The target is the ribonuclease VapC from Burkholderiaceae: MTVAAPNRFAVDSNVVVYLFSNDAAKADKAEALMACERSNPVISTQVMNEVTLVVSRKMGLSWPEIESILEDVEVLCEVVPLTLEVHKEARRVAAHYGFRFYDSCIIAFALLNDCDVLYSEDMHHGQVIFDRLTVVNPFL

The starting design is a 65-residue minibinder: GIEEKRARLRARSTLIREIRDRTRRLEAEGASEEAIGASRKAAISSLRARAVTWYQLQDLIAAAQ

Predicted starting complex, target first:
Amino acid sequence: MTVAAPNRFAVDSNVVVYLFSNDAAKADKAEALMACERSNPVISTQVMNEVTLVVSRKMGLSWPEIESILEDVEVLCEVVPLTLEVHKEARRVAAHYGFRFYDSCIIAFALLNDCDVLYSEDMHHGQVIFDRLTVVNPFL
Amino acid sequence: GIEEKRARLRARSTLIREIRDRTRRLEAEGASEEAIGASRKAAISSLRARAVTWYQLQDLIAAAQ
């Protein structure tokens, strides 16, 4: 199950985190996805928080090492802050679709950043949101 | 061994910084999508390789204890 190569796409935190994983198969897929030549992946500052937590706890890195990794992620991805407008849109998504609120926040983020596709492992693969955003699980 | 892996981690950190700076310069210069994309791909591959090298180092340290 694939979509045409999107012009603009968002990735959930688990996709970025798999790049730093011992699971070679998932890391390979995350690398291939994030190395898209047409555009940088769009990620929220919450994704940056989760990467920071993973590299600090699982890899035991010092803060200079953590900062170096985060700077690389900032070059490789378009990092966008979460806003009140994202939260308001998340409420609308949750009310309309009945998704968990955290999932609705991620979807709202992708919608408000004009993404065609949201890559996430944990949401319903193939779901189309408001005829604008397709949710894709890249690990199937 | 351990010293070889430490040397590779340092080299990869330097390489990632150089690629990041090059990508930023290419973007600022309005370079082709292909040139920018190739630079992004190299950076992501280097970041992944650094993570792999770090895990290999940790395994070696554990085995030496």

The site on VapC is mostly helical. Its nonpolar surface includes L19, F20, M34, M59, L61, V75 and L76, interspersed with the acidic E31, E71 and D72 and the polar loop residues S21, N22 and N40. The binder lays helix 2 across this surface, while helix 1 meets the target around E71 to V75.

All structures and changes in binding described here are predictions, not measurements. Each variant is compared with the reference, meaning the best design up to that point.

## A51->V

The substitution A51->V, in binder helix 2, is predicted to improve binding. Both alanine and valine rest against target F20, and valine's two extra methyl groups probably cover the ring more fully. A contact between binder A43 and target L76 drops out, but the variant still becomes the reference.

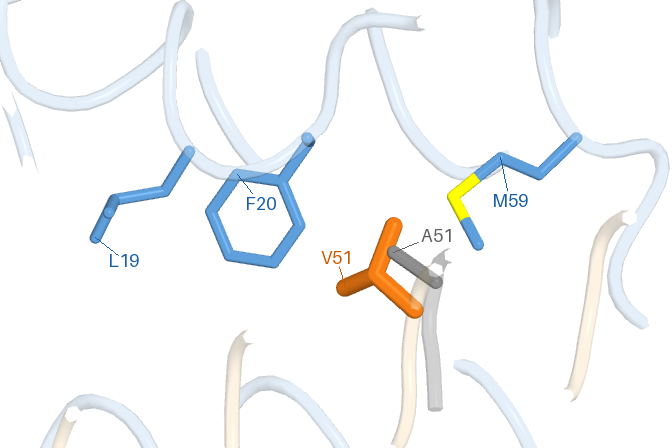
A51->V, with the old side chain in gray, the new one in orange and target L19, F20 and M59 in blue. The close-ups each come from a single predicted structure, whose polar contacts are dashed; a bond that most other predictions lack is treated as absent in the text.

## R40->A

With R40->A in helix 2, the design is predicted to bind far worse. The arginine lies against target S39 and hydrogen-bonds to N40 and the backbone of R38. The variant has no reliable pose, but alanine's methyl group cannot make such bonds, so a lost hold on this loop is a plausible cause. R40 stays.

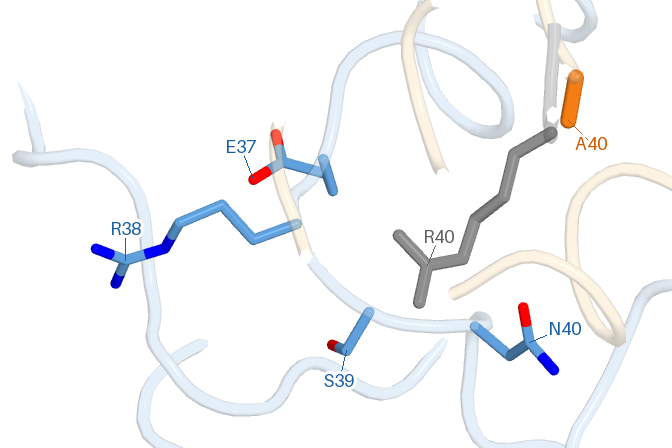
R40->A, overlaid on the reference pose, with target E37, R38, S39 and N40.

## R48->K

R48->K, also in helix 2, is predicted to impair binding severely. The arginine contacts target A27 and E31 and forms salt bridges with D28 and E31. The lysine variant cannot be placed with confidence. Since it keeps the positive charge, the site seems to need more, perhaps arginine's longer reach or its flat guanidinium group with several hydrogen-bond donors.

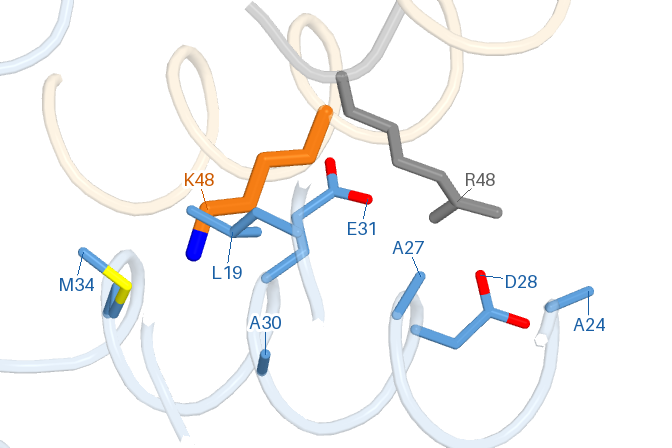
R48->K, overlaid on the reference pose, near target L19, A27, D28 and E31.

## W54->H

The helix 2 variant W54->H is predicted to bind worse. Tryptophan covers target M59 and L61, two nonpolar side chains. Histidine is smaller and more polar and would presumably cover them less well, although the variant's pose is too uncertain to confirm this. W54 is retained.

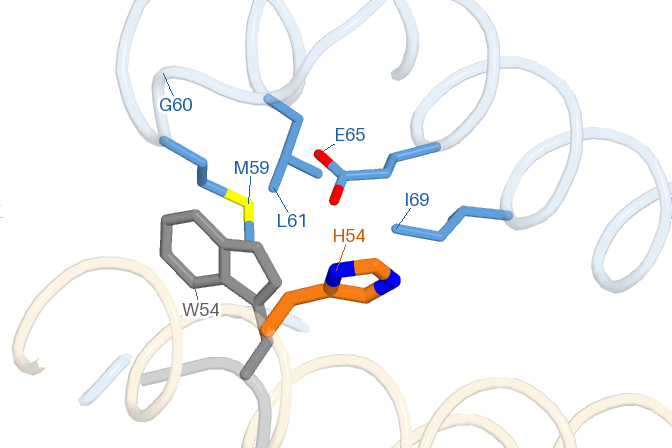
W54->H beside target M59, L61, E65 and I69.

## R48->I

A large predicted loss of binding follows from R48->I. No dependable pose emerges, but a short, branched hydrocarbon cannot replace the salt bridges to target D28 and E31. Taken with the lysine result, this suggests that neither charge nor nonpolar bulk is enough alone. The binder keeps R48.

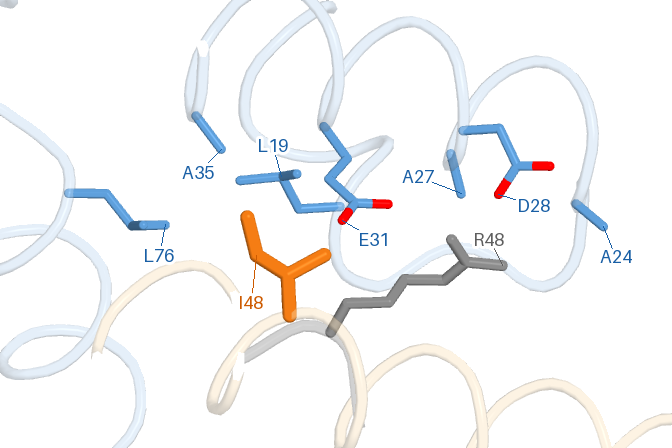
R48->I with target L19, A27, D28 and E31.

## R50->W

R50->W, in helix 2, is predicted to improve binding greatly. The arginine has a hydrogen bond to target S68 and a salt bridge to D72, whereas tryptophan settles against target L61, and the pose shifts. On helix 1, binder R20 gains a hydrogen bond to the target's S68 backbone, plus packing and a salt bridge with E71. Binder I16 leaves target D72 and V75, and binder R17 loses its salt bridge to target E71.

The benefit may come from burying the indole ring, from the new seating of helix 1, or from both. This variant becomes the reference, carrying V51 and W50.

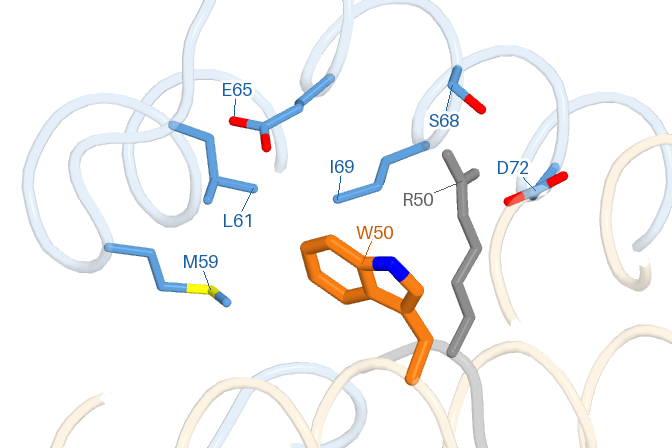
R50->W among target M59, L61, S68 and D72.

## V51->I

V51->I leaves predicted binding about the same. Either side chain touches target F20, and the added carbon finds no new partner. Valine apparently supplies enough bulk already, and it stays.

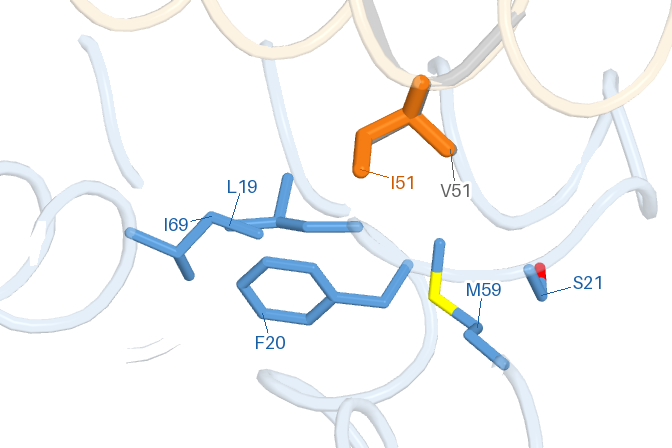
V51->I near target L19, F20 and M59.

## Y55->F

The variant Y55->F, in helix 2, is predicted to bind about as well as the reference. Removing the hydroxyl removes a hydrogen bond to the backbone of target F20, while the ring still lies along S21 and N22. That bond may add little net benefit, since its partners could otherwise bond to water. Y55 is kept.

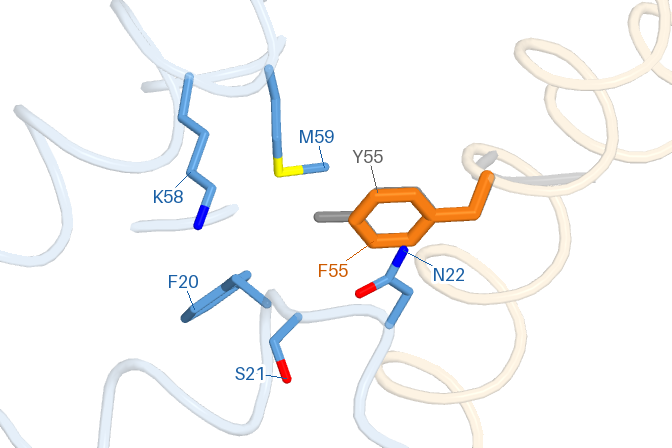
Y55->F alongside target F20, S21 and N22.

## I44->L

Little change in binding is predicted for I44->L in helix 2. Isoleucine sits among target L19, E31, M34 and L76, and leucine keeps these neighbors while adding A35. This largely nonpolar patch seems to accept either shape. The reference is unchanged.

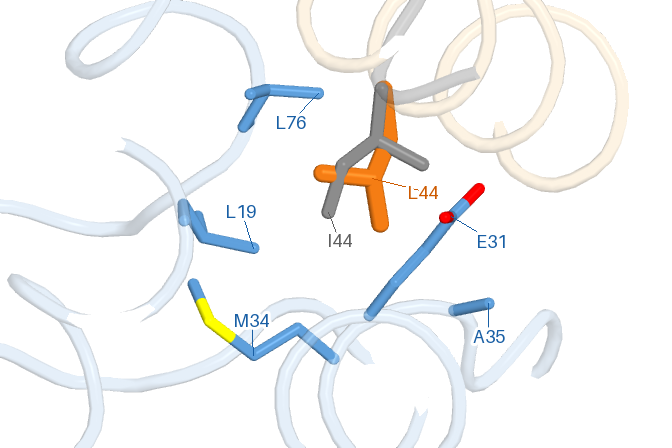
I44->L among target L19, E31, M34, A35 and L76.

## R40->T

R40->T is predicted to impair binding. In the current reference, the arginine lies against target N40 and L76 and donates a hydrogen bond to the V75 backbone. Threonine only grazes those three residues. Like alanine, it is probably too short for the gap, and it is not adopted.

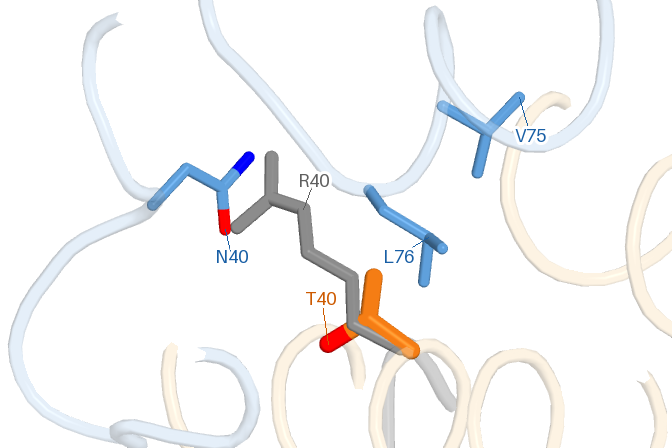
R40->T facing target N40, V75 and L76.

## R20->K

On helix 1, R20->K gives a variant predicted to bind worse. Lysine preserves the packing against target E71 and V75 and the salt bridges to E71 and D72. However, the hydrogen bonds to the side chain and backbone of target S68 disappear, as does the salt bridge from binder R24 to target E71. Arginine's advantage is likely that it can engage the serine and the acids together. R20 stays.

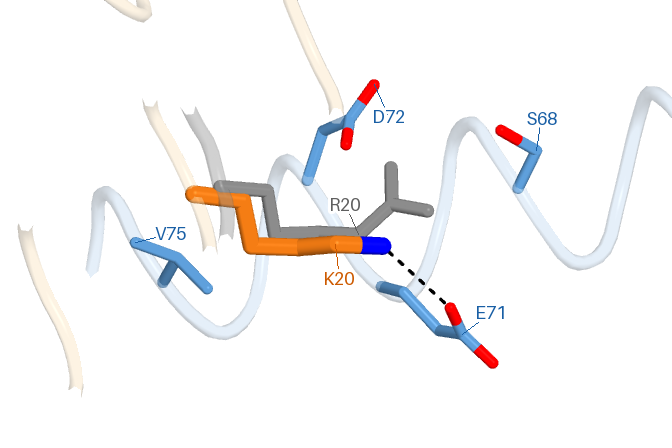
R20->K with target S68, E71, D72 and V75.

## R40->K

Predicted binding holds roughly steady with R40->K. Lysine hydrogen-bonds to target N40 in place of arginine's contacts with N40, V75 and L76, and binder K41 loses touch with target A35. Set beside alanine and threonine, this suggests that the position needs a long, basic hydrogen-bond donor, with some freedom in what it bonds to. The reference retains R40.

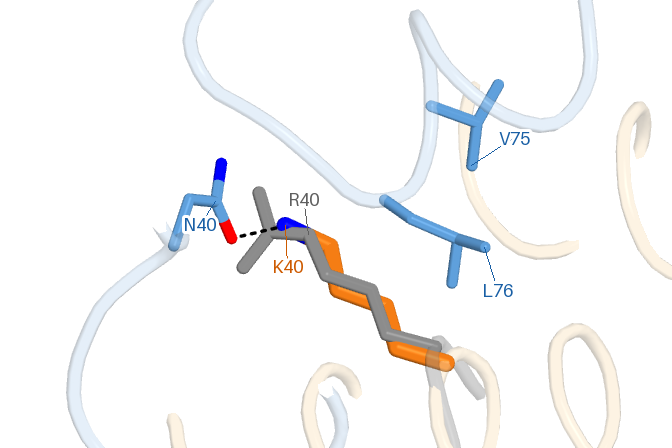
R40->K beside target N40, V75 and L76.

## A43->L

With A43->L in helix 2, the design is predicted to bind better. Alanine scarcely reaches target L76, whereas leucine fits against D72, V75 and L76. It probably fills spare room between the two helices and buries more nonpolar surface. L43 joins V51 and W50 in the new reference.

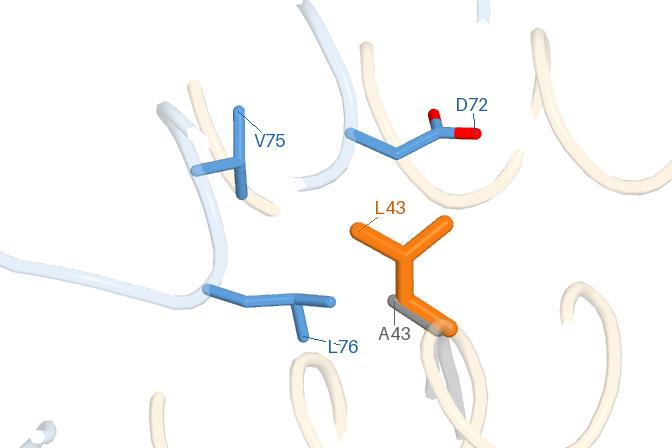
A43->L opposite target D72, V75 and L76.

## R24->K

R24->K, in helix 1, makes no appreciable difference to predicted binding. Lysine keeps the contact with target V75 but gives up the salt bridge to E71. That bridge may be dispensable because binder R20 also pairs with this glutamate. The substitution is not carried forward.

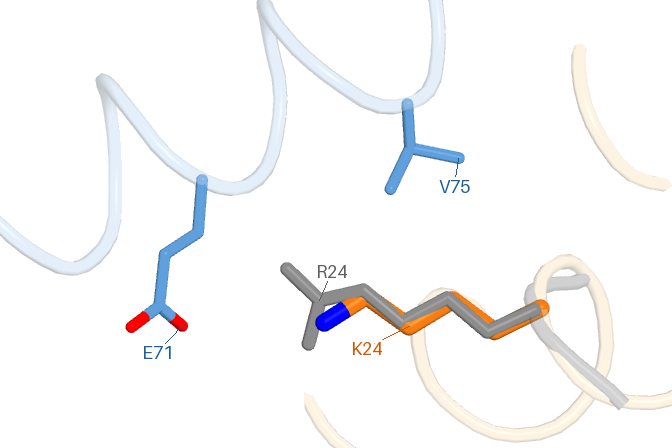
R24->K near target E71 and V75.

## I44->L alongside L43

Repeated with L43 in place, I44->L is again predicted to leave binding about the same. Leucine adds target A35 to isoleucine's contacts, as before. This time binder R48 also loses its contact with target A27 and its hydrogen bond to the S21 backbone, so small gains and losses may cancel. I44 remains.

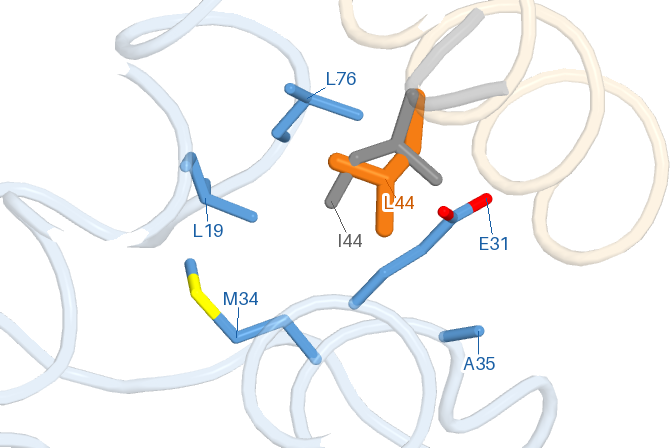
I44->L in the L43 background, with target L19, E31, M34, A35 and L76.

## K41->Y

The helix 2 substitution K41->Y is predicted to be roughly neutral for binding. Tyrosine touches target A35 just as lysine does, and binder S45 gains a hydrogen bond to target E31. The ring finds no additional partner, which suggests a tolerant position at the edge of the interface. K41 is kept.

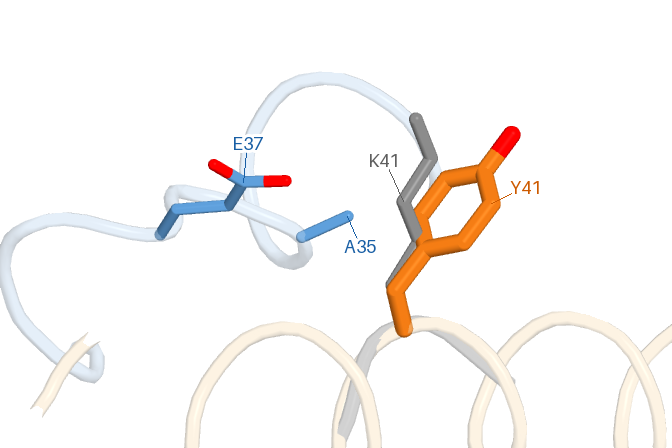
K41->Y next to target A35 and E37.

## L43->Y

The L43->Y variant is predicted to bind worse. Tyrosine keeps leucine's contacts with target D72, V75 and L76 and adds a hydrogen bond to D72, but its neighbors rearrange. Binder R20 loses its bond to the target's S68 backbone and its contact with V75. Binder R40 trades its bond to the target's V75 backbone for bonds to N40 and the M34 backbone, and binder R24 gains packing against target E71.

These mixed changes do not clearly explain the result, though the larger ring may push the arginines out of better positions. L43 stays.

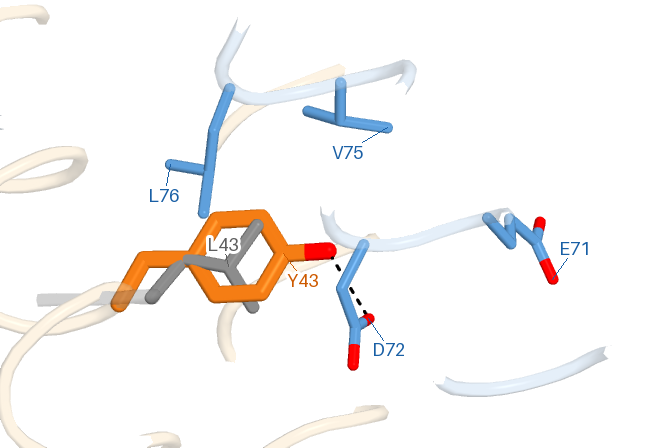
L43->Y with target E71, D72, V75 and L76.

## The overall best design

The best design combines A43->L, R50->W and A51->V and is predicted to bind far better than the start, with a confidently modelled interface: GIEEKRARLRARSTLIREIRDRTRRLEAEGASEEAIGASRKALISSLRAWVVTWYQLQDLIAAAQ

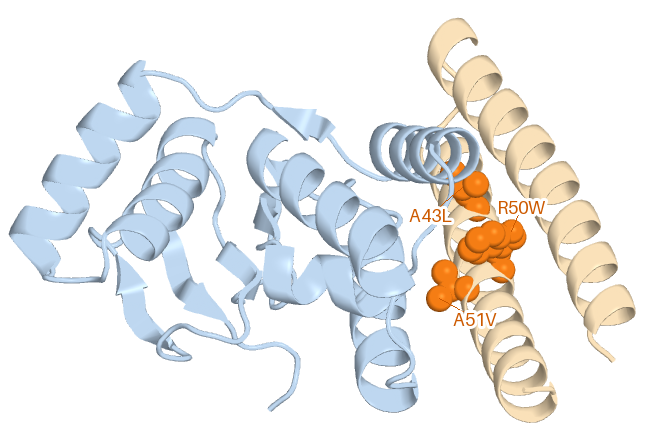
The whole complex, with the target in pale blue, the binder in pale orange and binder L43, W50 and V51 as orange spheres.

Against this target, the predictions favor a continuous nonpolar face on binder helix 2. L43 meets target V75 and L76, while isoleucine or leucine at 44 sits among target L19, M34 and L76. L47 and a valine or isoleucine at 51 cover target F20. Tryptophans at 50 and 54 lie over target L61, with W54 also reaching M59.

Around that face, they favor long, basic side chains that donate hydrogen bonds. Position 20 prefers arginine, which engages target S68, E71 and D72. So does position 48, which in the final pose bonds to the backbone of target L19 and S21. Position 40 accepts arginine or lysine. Binder positions 24, 41 and 55 tolerate the one alternative tried at each.

The choices predicted to impair binding, and so the ones to avoid, are short side chains at 40, lysine at 20 or 48, isoleucine at 48, histidine at 54 and tyrosine in place of leucine at 43.